Designing a minibinder for a VapC family toxin

The target is a type II toxin-antitoxin system VapC family toxin from Prosthecobacter sp.

Target sequence: MRYLLDSGILSDFIQARQPVMSRVVAAVRAGHVIGIGTPVLGEFIAGLMKSSDPARNLQRLNRKIGHLRLWSYDRSAAEAYGDVQNDLRTRGLLIQVIDMQTAAIAKALGNCVVVTKDSDFQRIPGLGIEDWSL

Starting binder: MDKQYTRDMLEMIMEDLVEVIEESAKKDPKKEEILNEVKKLLSIFKNNYDSMSKESFDKLIAEFLELADQFQKDNEQ

All structures here are computer models of the binder with its target, and every outcome is a prediction rather than a measurement.

1. Would you expect L65V+Q72M to help the starting binder engage the target? No, it is predicted to hinder engagement. In the binder's third helix, L65 rests on target S22 and V25, while Q72 hydrogen-bonds to the backbone of target Q18. Valine is shorter and methionine lacks the amide, but the new complex is too uncertain to trace either effect. The starting binder remains the working design.

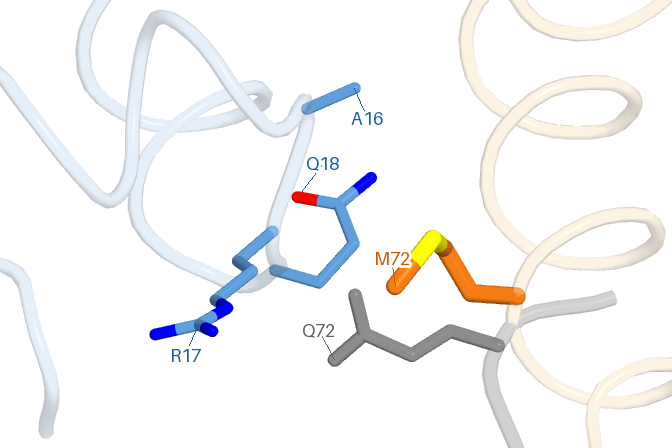
Q72M near target A16, R17 and Q18, with the old side chain gray, the new one orange and target residues blue. Each close-up shows one of several predicted models, with close polar atoms joined by dashes; the description keeps to bonds found in a majority of the models.

2. How does F57L affect affinity? Predicted affinity increases, and L57 joins the working design. The phenylalanine in the third helix lies against target R29, which leucine only grazes, and binder Y5 gains packing on target H67. A smaller side chain may let the helices settle better.

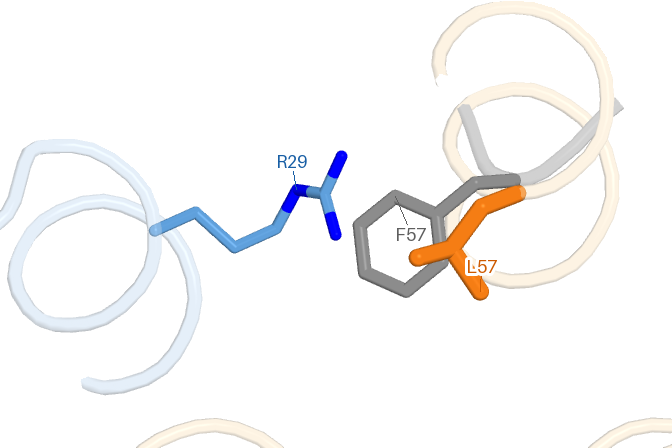
F57L beside target R29.

3. Does Q72H reduce how well the binder holds the target? Yes, the predicted hold is reduced, so Q72 stays. Histidine keeps both the packing on target Q18 and the hydrogen bond to its backbone, leaving the loss unexplained by contacts.

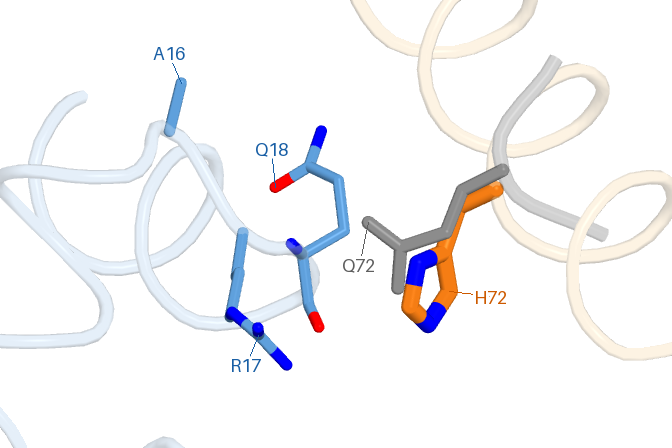
Q72H near target A16, R17 and Q18.

4. Would you expect Y5L+D69P to help engagement? No, the model says it should hinder it, and both are dropped. Binder Y5, in the first helix, packs on target H67 and hydrogen-bonds to its backbone, whereas leucine finds no lasting contact. At binder position 69, proline gives up the hydrogen bond to target Q18 and may also distort the third helix. Either substitution could be responsible.

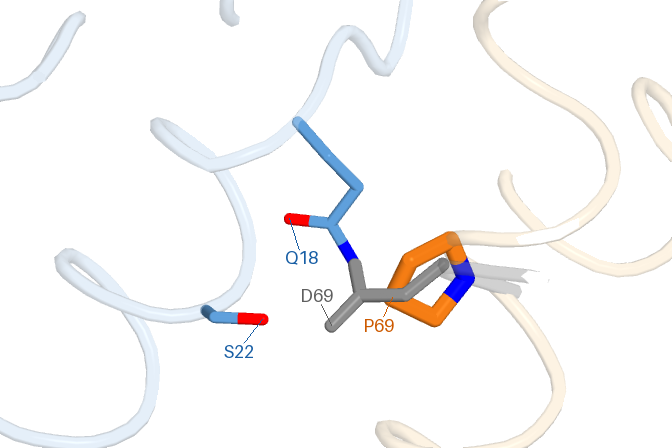
D69P near target Q18 and S22.

5. What does L10Q+K54R do to affinity? It has no discernible predicted effect, and the working design is unchanged. Binder Q10 trades leucine's packing on target V25 for a hydrogen bond to target R29. Binder R54 bonds to the R29 backbone but, like lysine, puts a positive charge near that arginine. Salt bridges to target R63 also disappear, so gains and losses may cancel.

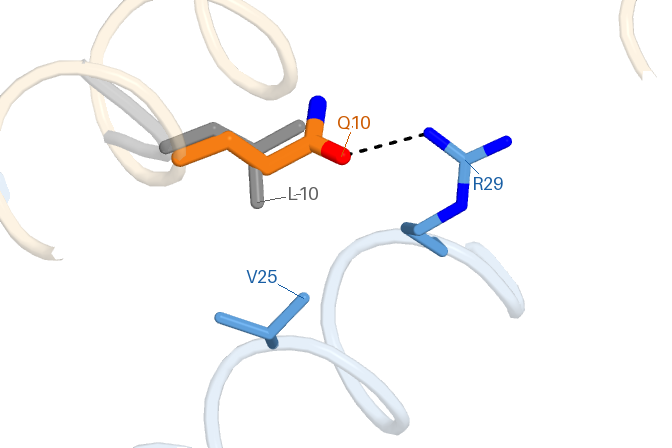
L10Q beside target V25 and R29.

6. Does I61Q+D69Y loosen the binder's hold? Yes, the predicted hold is greatly reduced, and neither is kept. In the third helix, Q61 still packs on target R29 but is polar where isoleucine was hydrophobic. Binder Y69 touches target Q18 without aspartate's hydrogen bond. That bond is also lost in step 4, which hints at its value, though neither step isolates it.

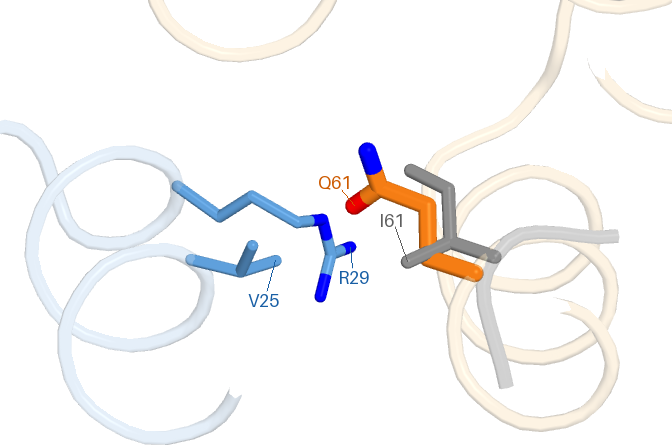
I61Q beside target V25 and R29.

7. Should L17N+D58N help the binder engage? No, it is predicted to hinder engagement severely, and the pair is discarded. Binder L17 covers the nonpolar target residues A16 and M21, while binder D58 forms a salt bridge with target R29. The asparagines remove a hydrophobic surface and a charge, and the model can no longer place the binder reliably.

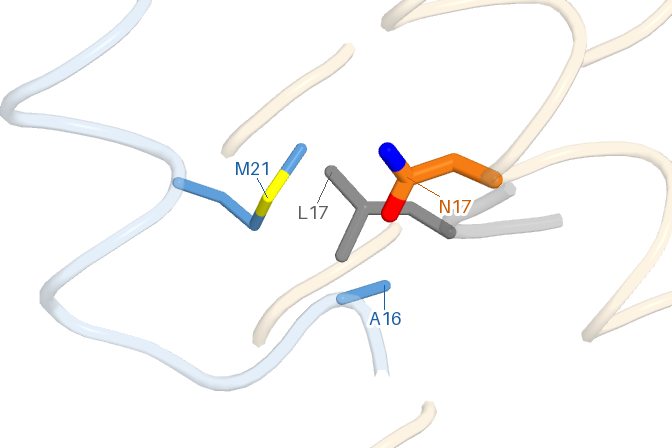
L17N near target A16 and M21.

8. How does D58N alone affect affinity? Predicted affinity is about the same, so D58 stays. A hydrogen bond to target R29 replaces the salt bridge and apparently suffices. This points to L17N as the main problem in step 7, probably because a small polar amide suits that nonpolar patch poorly.

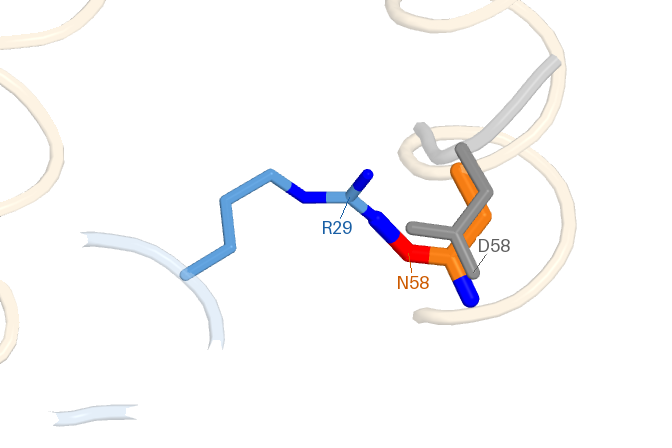
D58N beside target R29.

9. Does D16W weaken the hold on the target? Yes, the modelled hold is weaker, and D16 is retained. This first-helix aspartate forms salt bridges with target R63 and K64. Tryptophan instead packs on target I14, A16 and K64, and binder Y5 shifts from target H67 to V33 and I34. The added bulk seems a poor trade for charge pairing and the original fit.

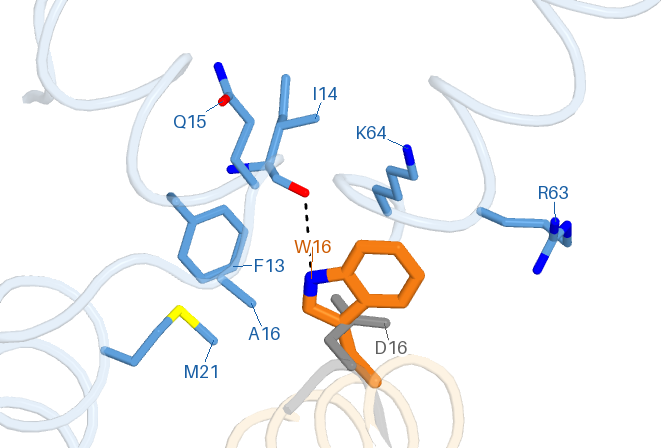
D16W among target I14, A16, R63, K64 and their neighbours.

10. Would you expect L65V alone to help engagement? No, it should hinder it according to the model, so L65 stays. Valine still meets target V25 but no longer packs on target S22, and a new hydrogen bond from binder D69 to S22 does not make up the difference. Leucine's longer reach and greater preference for helices may both matter.

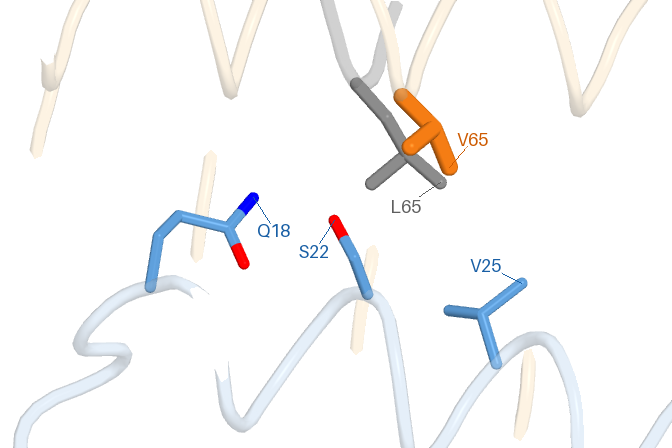
L65V near target Q18, S22 and V25.

11. What is the effect of M9K+I61L on affinity? Predicted affinity falls sharply, and both are rejected. Binder M9 lies against target V28 and H67, and binder I61 against target R29. Lysine would bring a charge into a largely nonpolar contact, while leucine changes only shape. Lysine is the likelier culprit, but with no dependable model of the complex, that remains conjecture.

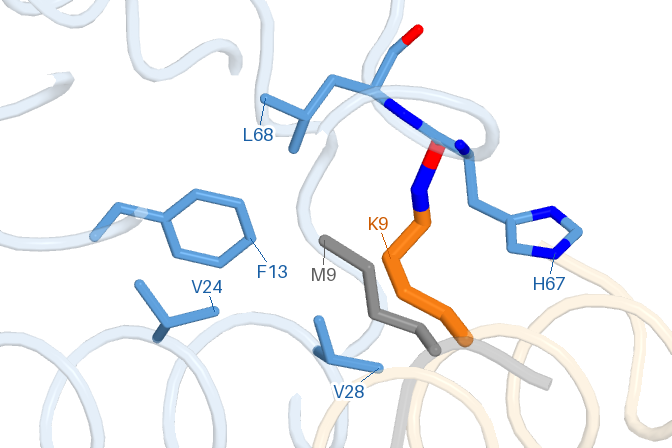
M9K among target F13, V24, V28, H67 and L68.

12. Does E19D+V20L reduce the binder's hold? Yes, the computed hold is reduced, and the working design stands. In the first helix, E19 pairs with target R63 and K64, which the shorter aspartate seems unable to reach. Binder L20, like valine, only brushes the target. Binder Y5 and D8 also lose contact with target H67, so the cost may extend beyond the substituted sites.

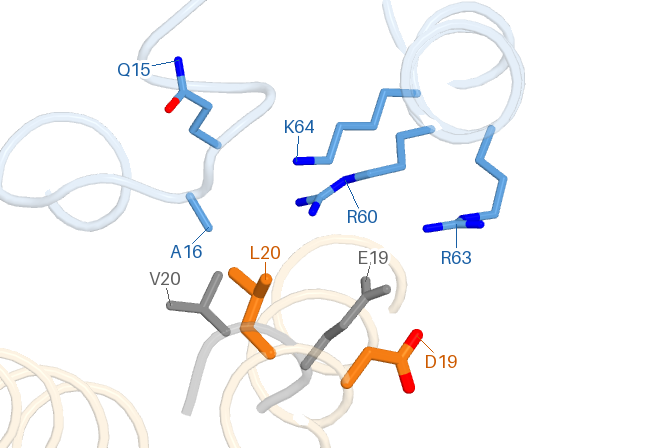
V20L and E19D near target Q15, A16, R60, R63 and K64.

13. Should T6V+N75D help engagement? Yes, it is predicted to help, and both enter the working design. Binder V6 packs on target V28 as threonine did, with a methyl replacing the hydroxyl, which plausibly suits that hydrophobic neighbour. Binder position 75 has no lasting contact either way, and the contributions cannot be separated. The salt bridges to target R63 vanish, suggesting they are dispensable.

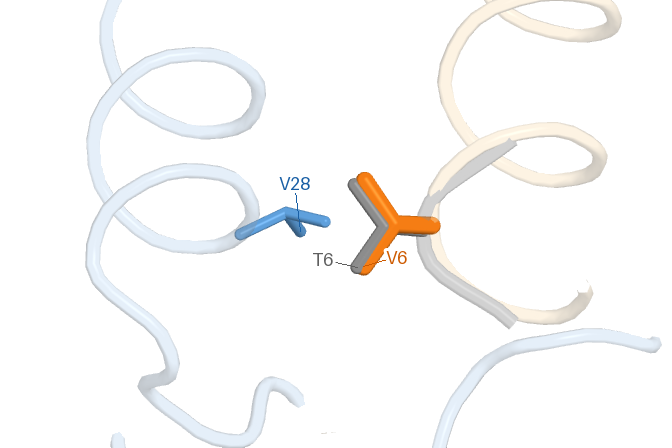
T6V beside target V28.

14. How does L10I affect affinity? Predicted affinity increases, and I10 is carried forward. Isoleucine keeps leucine's contacts with target V25 and R29, while binder V6 gains packing on target R29 and binder I13 on target F13. The different branching may seat the first helix more snugly.

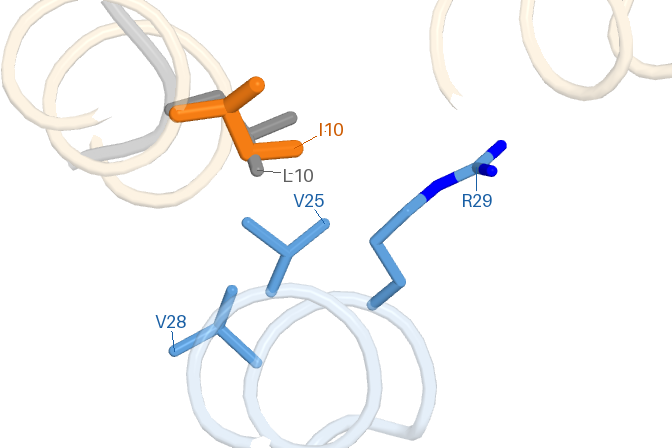
L10I near target V25, V28 and R29.

15. Does M1S+K31F weaken the hold? No, the predicted hold becomes firmer, and both are adopted. Binder M1 only skims target G31 and H32, and serine makes no lasting contact. Binder position 31, in the second helix, has no steady partner on the target before or after. Binder A68 gains packing on target Q18, but the substituted residues' own contacts do not explain the improvement.

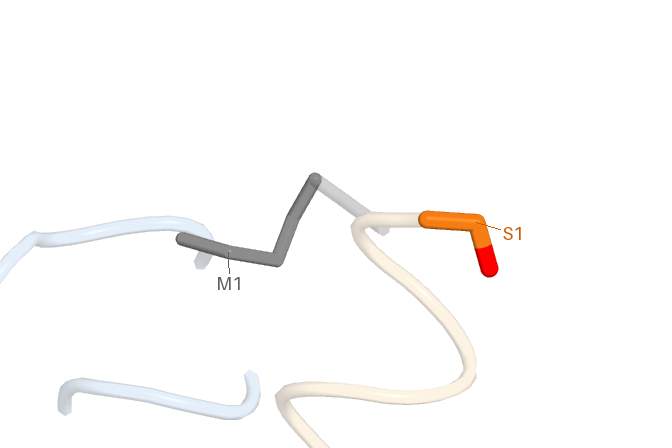
M1S, with the old binder laid onto the new pose and no target residue close enough to draw.

16. Would you expect K54G+Q72Y to help engagement? No, the prediction is that it hinders, so neither is kept. Binder K54 has no steady contact at this point, and glycine, which tends to destabilize helices, only skirts target R29. Binder Y72 still packs on target Q18 but moves its hydrogen bond from that residue's backbone to the backbone of target A16. Binder A68 loses Q18 too, and either substitution may contribute to the decline.

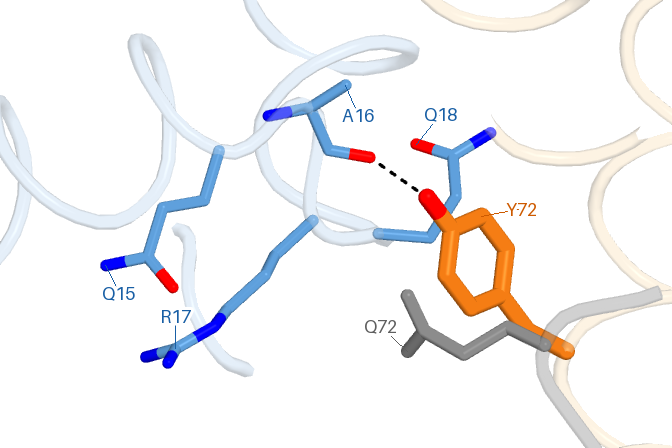
Q72Y near target Q15, A16, R17 and Q18.

17. What does I61M+Q72Y do to affinity? Predicted affinity decreases greatly, and the working design is unchanged. Binder Y72 behaves as in step 16. Binder M61 packs on target V25 instead of R29, and binder I10 loses V25, as though displaced. The steeper decline suggests that methionine adds a cost, although it is never tested alone.

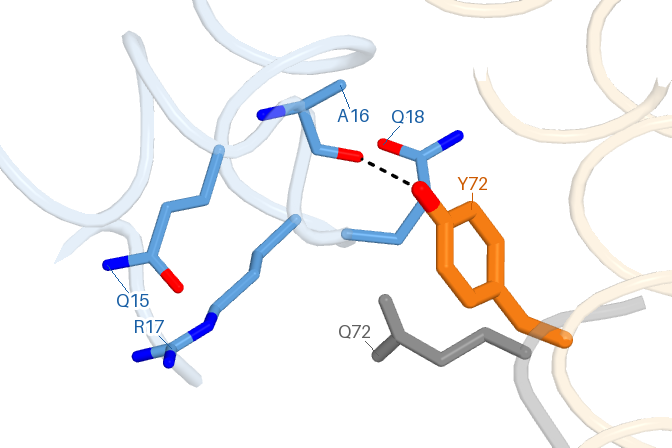
Q72Y, from the I61M+Q72Y design, near target Q15, A16, R17 and Q18.

The best design overall is the working design from step 15, carrying M1S+T6V+L10I+K31F+F57L+N75D. It is predicted to bind far better than the starting binder, and its interface is modelled with confidence.

Final binder: SDKQYVRDMIEMIMEDLVEVIEESAKKDPKFEEILNEVKKLLSIFKNNYDSMSKESLDKLIAEFLELADQFQKDDEQ

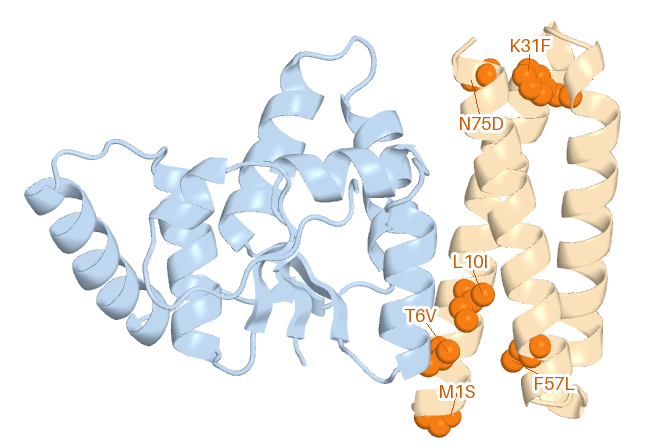
The whole final complex, with the target pale blue, the binder pale orange and side chains that differ from the start as orange spheres.

The predictions favor a hydrophobic face, built from the binder's first and third helices, against the target helix bearing M21, V24, V25, V28 and R29. Binder V6, M9, I10, M12, I13 and L17 supply the first helix's share, also reaching target F13, A16 and H67, while I61 and L65 supply the third's. Shape matters: isoleucine is preferred to leucine at binder position 10, leucine to phenylalanine at 57, and leucine to valine at 65. Every design that replaces I61 fares far worse, though always with a second substitution.

Around that face, the models favor binder Y5 at target H67, acidic D16 at target K64, and D69 and Q72 hydrogen-bonding to target Q18. Binder position 58 accepts aspartate or asparagine opposite target R29. They disfavor tryptophan at binder position 16 and histidine at 72. With less certainty, since these come from paired substitutions, they also argue against a polar residue at 17, a charge at 9, a shorter acid at 19, proline or tyrosine at 69, and tyrosine at 72.